# Side-chain changes in a minibinder against a bacterial HEPN domain-containing protein

The target was a bacterial HEPN domain-containing protein, or possibly one domain of it.

Target sequence: MALKLIQQDVSTLREAYEERKEEYDTLRAAGKWSGAVLYAGTLLELVLKLAICKHLGVANLPVAFQVHDLEFLLYCSGQQGAFSSNIVLQKNFRFIVDHWSTSLRYEGAACSKQEADEFDRALFDSASGVITFLTQYF

Starting minibinder sequence: SEEEEEEEEIIREELKAIKKLFELIIKENPGDDELILKYFEAMKKGLEKQLEEAEKEDDDEENRFYKRILKKHLKFVDELEDEYKKSVAKQ

This is the structural model for those sequences.
């Protein structure tokens, strides 16, 4: 349970993203594929929340956006149009939404290297990664 | 009280941000009523899910305040949606 009164501000969200990305990279370097994949949804969630704050011009993320629903967060980020007009971005985002879930934390050895690499490409491919795209204007 | 005033200010600033979001969505998608209504539904579903999760927790003071905030947000989003539907019906 997260503390309900803790404010999610831009600097805190950015710091959390940077820390989670370092953990993700460490897990991948160690061959801990299932562990790395658990971070995939969280990384995207944090970036979408930062994009919402930028879209609205606010320093604090309102309670209404403190959710885990990636599709909802994309709508609120103002970037849905870019994803609708770019089939590869849309496909990569759909892959994350369809295959990532918090229930993965309850599955031992759930993901192979190949599956983890699919998530990594969907998020971080230099041309078409969803996080790559969302962060190019941060 | 000073604490109650701080809480209400936090709520007001968050509601302003939500209103701004819907103003931007409407401006960016003129005439696309189906899409705009989907944004309203998505926000309400997200708030409802947060309220459902909060209702599973122990009902201490902090959780009661959190649930009150969520309910105020839900009511406000409903009001914004109603205003939008009325504005479309007049066209």
């Amino acid at each position: 349970m997260a503390l309900k009164l803790i404010q999610q501000d831009v600097s805190t969200l950015r710091e959390a993203y940077e820390e989670r990305k370092e953990e993700y990279d460490t897990l991948r370097a160690a061959g801990k594929w299932s562990g790395a994949v658990l971070y995939a949804g969280t990384l995207l969630e944090l970036v979408l929340k930062l994009a919402i704050c930028k879209h609205l011009g606010v320093a604090n993320l309102p309670v209404a956006f403190q959710v885990h629903d990636l599709e909802f967060l994309l709508y609120c980020s103002g970037q849905q149009g870019a994803f609708s007009s770019n089939i590869v971005l849309q496909k990569n985002f759909r892959f994350i939404v369809d295959h990532w879930s918090t229930s993965l934390r309850y599955e031992g050895a759930a993901c192979s290297k190949q599956e983890a690499d699919e998530f990594d490409r969907a998020l971080f491919d230099s041309a078409s990664g969803v996080i790559t795209f969302l962060t190019q204007y941060f | 009280s000073e604490e109650e005033e701080e809480e209400e200010e936090i709520i007001r600033e968050e509601l302003k941000a939500i209103k701004k979001l819907f103003e931007l969505i409407i401006k960016e998608n003129p005439g696309d009523d189906e899409l705009i209504l989907k944004y309203f539904e998505a926000m309400k579903k997200g708030l409802e899910k947060q309220l459902e999760e909060a209702e599973k927790e122990d009902d201490d003071e902090e959780n009661r305040f959190y649930k009150r905030i969520l309910k105020k947000h839900l009511k406000f989003v409903d009001e914004l949606e109603d205003e939008y539907k009325k504005s479309v019906a007049k066209q």

All structures and binding outcomes described here were predicted by computer, and none was measured.

## Helix 1 beside target H55

The first variant carried L24V in helix 1 of the binder, where the leucine had rested against target H55. It ranked lower than the starting design, which remained the best design so far. The valine still touched H55, but binder E28 lost its hydrogen bond to that histidine. Binder I18 also parted from target A64, while binder A42 reached target Y75. Valine is shorter than leucine and less suited to a helix, so it probably supported this edge of the interface less well.

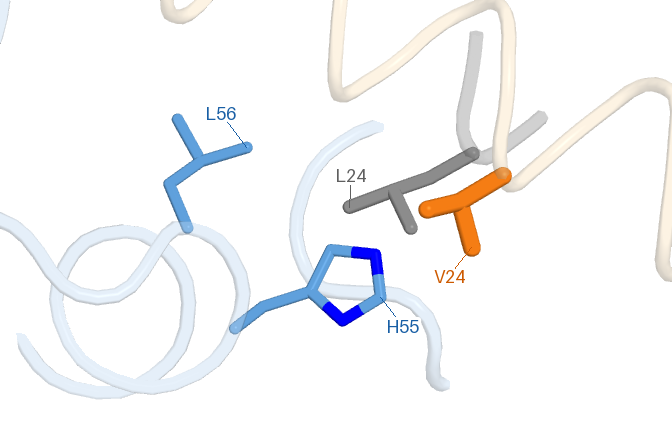
L24V beside target H55 and L56, with the old side chain in gray, the new one in orange and target residues in blue. These views use one predicted model apiece and draw its polar contacts as dashes; the text counts only contacts that most of the models share.

E28T replaced the helix 1 glutamate that formed a hydrogen bond with target H55. Predicted binding was weaker, and the change was dropped. The threonine made no lasting contact with the target. It was probably too short to reach the histidine, so an interaction was given up with nothing gained in exchange.

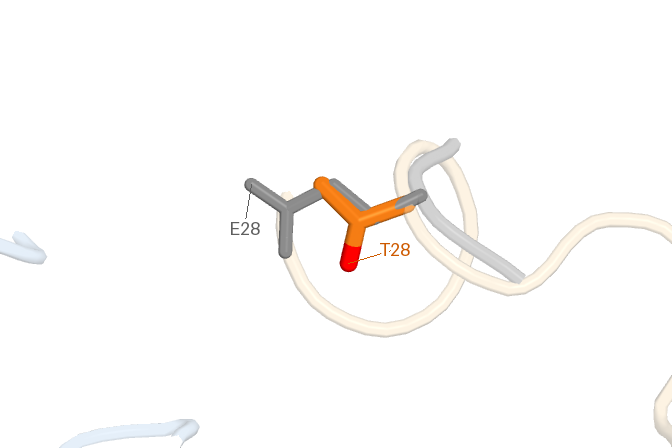
E28T, with the earlier binder superimposed on the variant's pose.

## Contacts with the target backbone

In helix 2, Q50E altered a glutamine that hydrogen-bonded to the backbone of target V63 and lay against target V67. The modelled interface deteriorated relative to the start. The glutamate kept the V67 contact but lost the hydrogen bond, and the binder shifted. Binder E14 and Y39 now bonded to the backbones of target A64 and Q80, respectively, and binder A17 met target P62, while binder I18 and A42 left target A64 and F72. Placing a negative charge beside nonpolar target residues may have cost more than the new contacts returned.

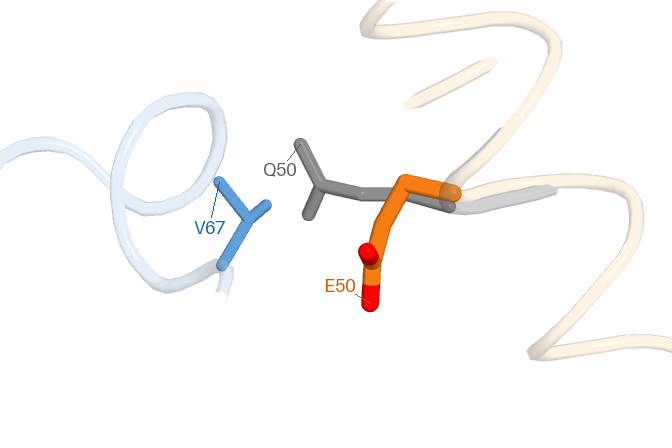
Q50E near target V67, with the earlier binder superimposed on the variant's pose.

The next change was K20P, at a helix 1 lysine that leaned on target L56 and hydrogen-bonded to its backbone. This variant ranked far lower than the start. It could not be placed on the target with confidence, so no new contacts could be read. Proline lacks the backbone amide hydrogen that helices use for internal bonding, and it probably distorted helix 1 as well as removing the lysine's interactions.

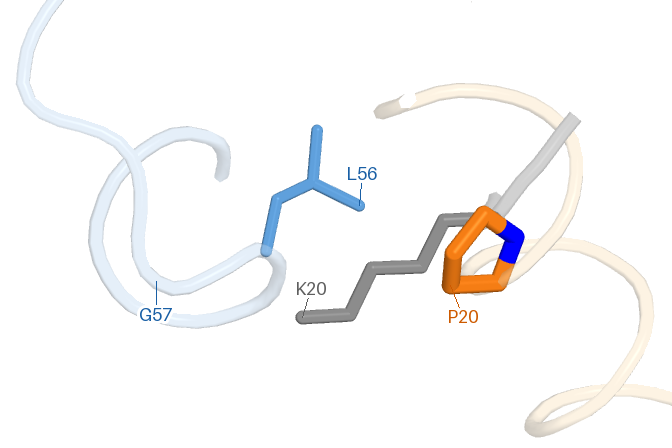
K20P beside target L56 and G57.

## Along helix 1 and across to helix 2

L24F put an aromatic ring in place of the leucine that touched target H55. Predicted binding was stronger, and this variant became the best design so far, so later variants were built on F24. The phenylalanine kept the H55 contact and extended to target G78. Its broad, flat ring probably covered more of the surface around the histidine and glycine. The hydrogen bond from binder E28 to H55 disappeared, suggesting that it was dispensable when nearby packing improved.

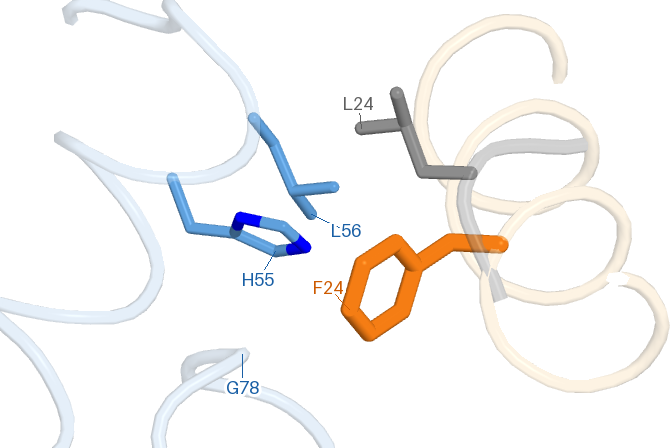
L24F with target H55, L56 and G78.

E6M and E14S came together. Binder E6 had touched target M1, while binder E14 had lain against target P62 and hydrogen-bonded to the backbone of target V63. The pair ranked lower and was discarded. The methionine touched target L3 instead, the serine kept P62 without the hydrogen bond, and binder I18 gained a contact with target F65. Serine's short reach was a plausible cause, although the effects of the two changes could not be separated.

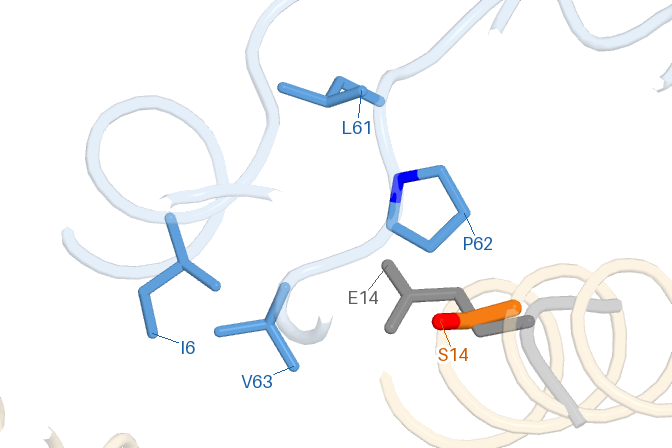
E14S among target I6, L61, P62 and V63.

Helix 2 then received L35T and M43K. Binder L35 had only grazed target Y75, whereas binder M43 had nestled against target A64, F65 and F72. Predicted binding was far weaker than for the best design so far, and no reliable bound arrangement emerged. The lysine was the likelier culprit, because burying a charge against a hydrophobic patch strips away its water without supplying a partner. The threonine may also have contributed.

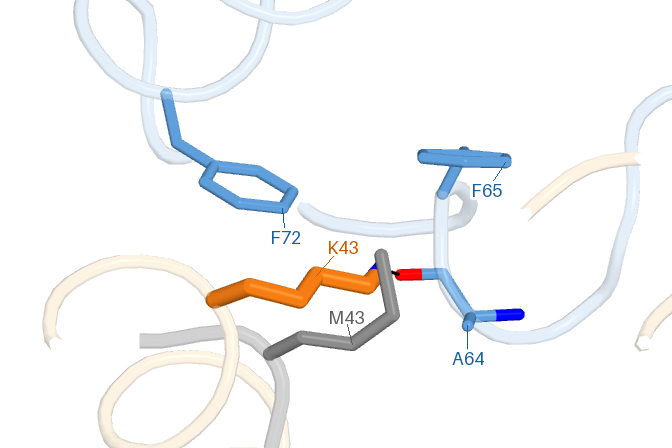
M43K facing target A64, F65 and F72.

Another variant combined E14Q with Y39E. Binder E14 had engaged target P62 and the V63 backbone, and Y39, in helix 2, had rested on target F72 and Y75. The modelled interface deteriorated. The glutamine preserved the interactions at position 14, but the new glutamate at 39 lost F72 and touched only Y75. This pointed tentatively to Y39E, since a short, charged side chain is a poor cover for aromatic rings.

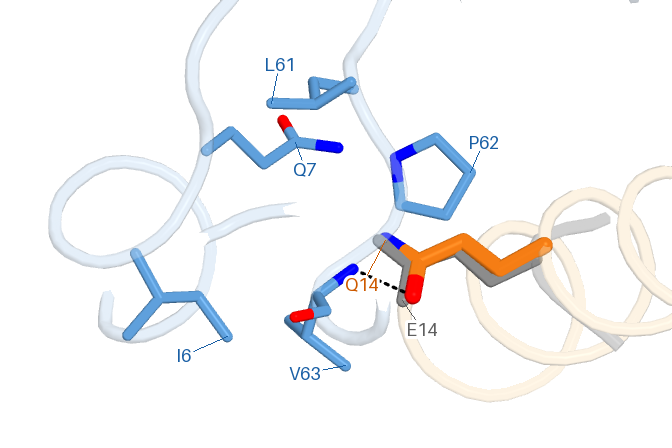
E14Q with target I6, Q7, L61, P62 and V63.

F24Y added a hydroxyl group to the binder ring that lay against target H55 and G78. The tyrosine version ranked lower, so F24 stayed. It touched the same target residues, and the contacts therefore did not explain the difference. Possibly the hydroxyl was partly shielded from water without finding a hydrogen-bond partner.

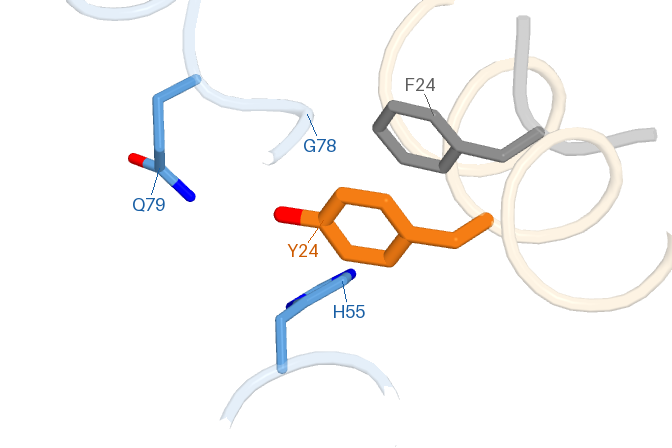
F24Y beside target H55, G78 and Q79.

## The target surface from P62 to C76

A42V enlarged a helix 2 alanine that sat against target F72. Compared with the best design so far, the modelled interface deteriorated sharply. The valine kept F72 and also reached target Y75, so the contacts alone did not account for the drop. Valine branches close to the backbone, which may have strained the helix or fitted awkwardly against the target's rings.

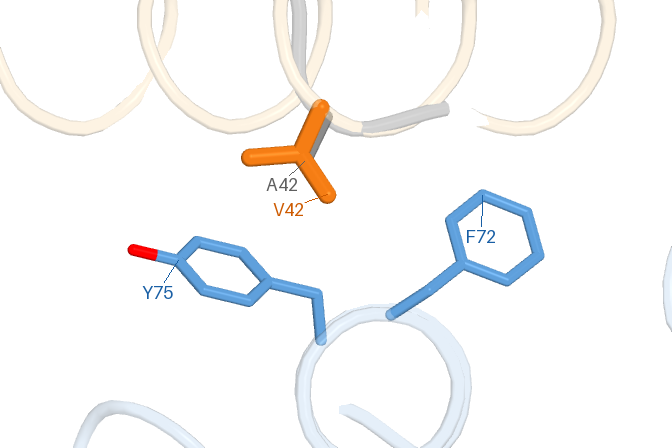
A42V next to target F72 and Y75, with the earlier binder superimposed on the variant's pose.

E14F was paired with E62Q. The helix 1 glutamate had contacted target P62 and bonded to the V63 backbone, while E62, in helix 3, had touched target L3. The variant ranked far lower, and its position on the target was left uncertain. A phenylalanine side chain cannot make that hydrogen bond, and its bulk may have crowded the target around P62. E62Q was the milder substitution chemically, but its share of the effect was unknown.

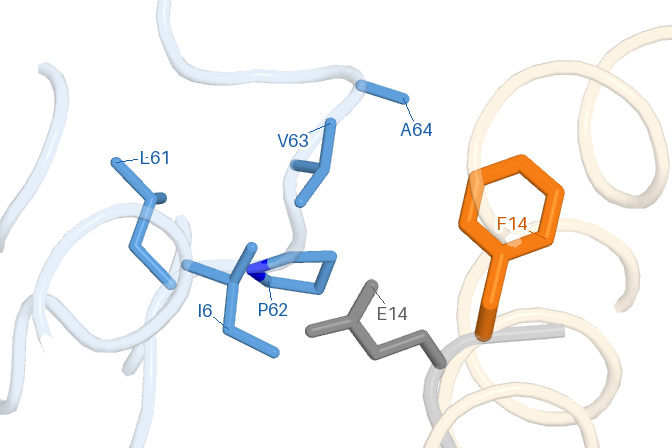
E14F near target I6, L61, P62, V63 and A64, with the variant superimposed on the earlier design's pose.

L21E and A42M changed helices 1 and 2 at once. In the best design so far, L21 touched target F65 and C76, and A42 touched target F72. Predicted binding was weaker, and neither change was kept. The glutamate left F65, hydrogen-bonded to target H55 and lay against target L56 and C76, while the methionine spanned target F72 and Y75. Binder K38 gained a hydrogen bond to Y75, but binder M43 lost target A64. A charge in nonpolar surroundings, a disturbance of M43 by its larger neighbor, or both may have outweighed the new bonds.

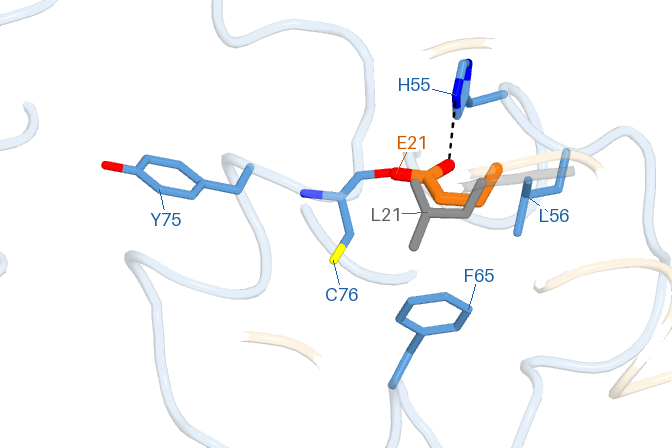
L21E among target H55, L56, F65, Y75 and C76.

L21A, made alone, trimmed the same leucine from against target F65 and C76 down to a methyl side chain. The modelled interface improved, and the best design so far now carried A21 with F24. The alanine contacted target L56 and F65, and binder I18 also reached F65. A small, uncharged residue that favors helices may have let helix 1 settle more comfortably on this hydrophobic surface.

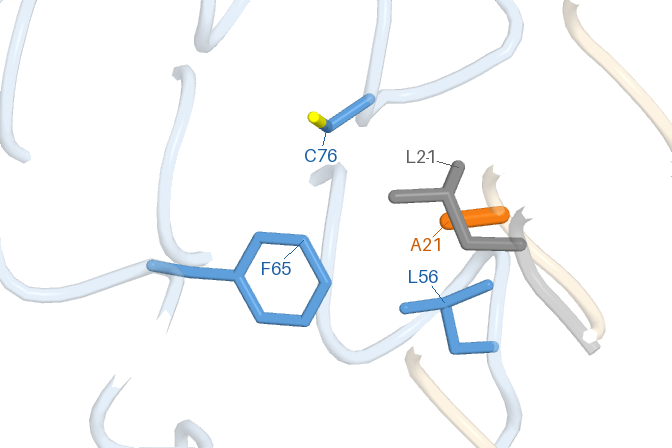
L21A with target L56, F65 and C76.

M43D replaced the binder methionine that lay across target A64, F65 and F72, this time with no accompanying change. Predicted binding was far weaker, and no trustworthy complex was obtained. Aspartate is short and charged, so it probably could neither fill the methionine's space nor tolerate burial there. Together with the earlier variant containing M43K, this suggested that the patch disfavored charge of either sign.

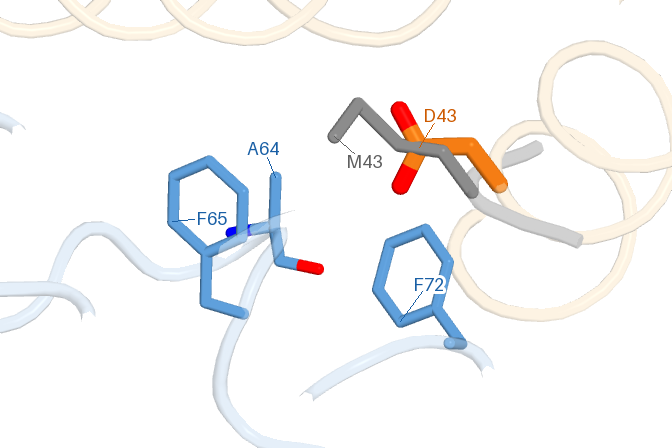
M43D by target A64, F65 and F72, with the variant superimposed on the earlier design's pose.

## Helices 2 and 3 and the loop between them

D60T altered a binder loop residue that had no persistent contact with the target. The ranking was essentially unchanged, and the best design so far retained D60. The threonine did not engage the target either, which was probably why the exchange mattered little.

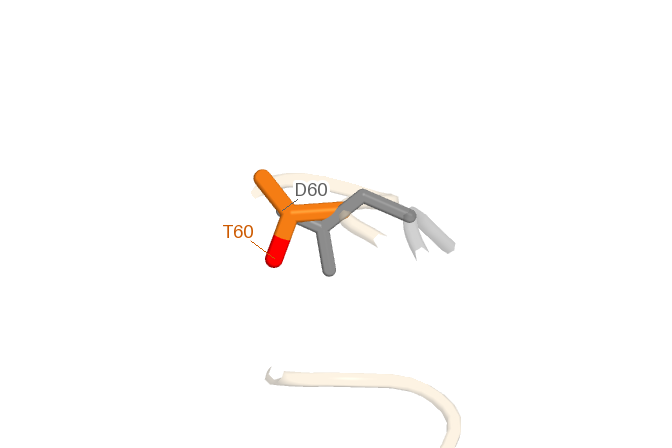
D60T, with no target residue near enough to be shown.

Y39L and I69L were introduced together. In the best design so far, Y39 rested on target F72 and Y75, and I69, in helix 3, touched target L5. This variant ranked higher, and both changes were carried forward. Binder L39 kept the contacts with F72 and Y75, binder L69 met target V63 instead of L5, and binder I18 lost target F65. Leucine apparently offered enough nonpolar surface at 39 without a ring, and at 69 it may have suited the helix and V63 better than isoleucine. Neither change could be credited alone.

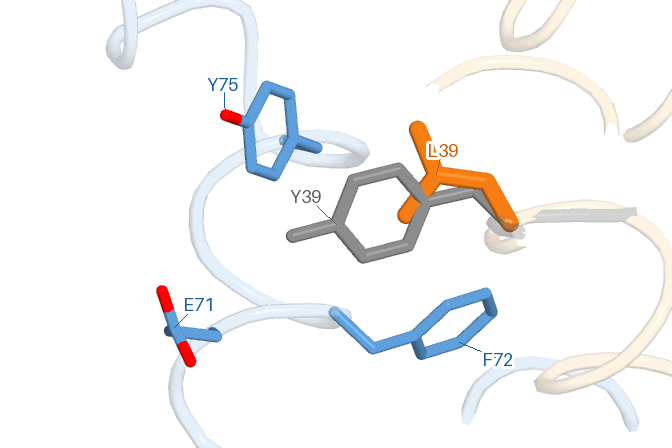
Y39L beside target E71, F72 and Y75.

Q50G was combined with N63Y. Binder Q50 had hydrogen-bonded to the backbone of target V63, while binder N63, in helix 3, had made no regular contact with the target. Predicted binding stayed about the same, and the pair was not adopted. Neither new residue held a contact with the target. Unless the tyrosine compensated in some unseen way, the Q50 hydrogen bond contributed little, so the earlier drop with Q50E more likely reflected the added charge or the shifted pose.

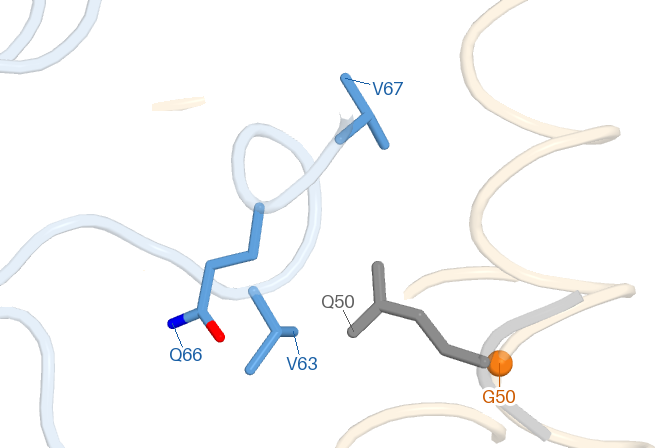
Q50G near target V63, Q66 and V67.

## The interface as a whole

The best design overall carried L21A, L24F, Y39L and I69L. It ranked far higher than the starting design, and its interface was predicted with confidence.

Final minibinder sequence: SEEEEEEEEIIREELKAIKKAFEFIIKENPGDDELILKLFEAMKKGLEKQLEEAEKEDDDEENRFYKRLLKKHLKFVDELEDEYKKSVAKQ

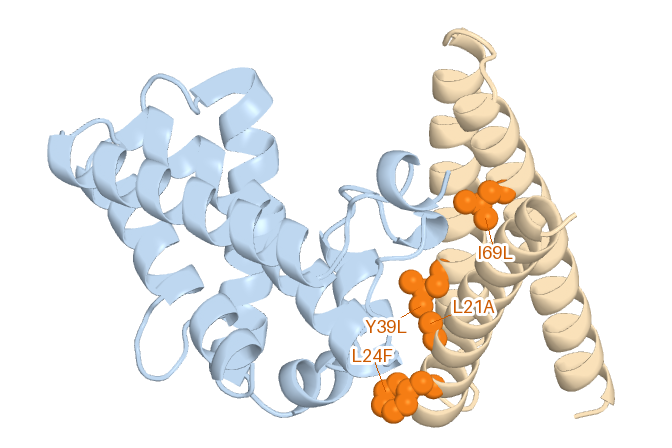
The whole final complex, with the target in pale blue, the binder in pale orange and side chains that differ from the start as orange spheres.

The predictions favored a binder that covered the target's hydrophobic surface with well-fitted nonpolar side chains. On helix 2, this meant methionine at 43 against target A64, F65 and F72, alanine at 42 against F72, and a hydrophobic residue such as leucine at 39 against F72 and Y75. On helix 1, the preferred size depended on the site: a small alanine at 21 beside target L56 and F65, but a large phenylalanine at 24 over target H55 and G78. Binder I18, I25 and L35 extended this surface, while binder L47, L69, L70 and H73 gathered around target V63.

Among the polar contacts, the predictions favored keeping binder E14 and K20, whose long side chains reached the backbones of target V63 and L56. That evidence was less direct, since E14 was never changed alone and K20 was replaced only by proline. They disfavored proline within helix 1, valine at 24 or 42, tyrosine in place of F24, and a negative charge at 43 or 50. Judging from paired changes, a positive charge at 43, a negative charge at 21 or 39, and a very short or bulky aromatic side chain at 14 were probably also best avoided.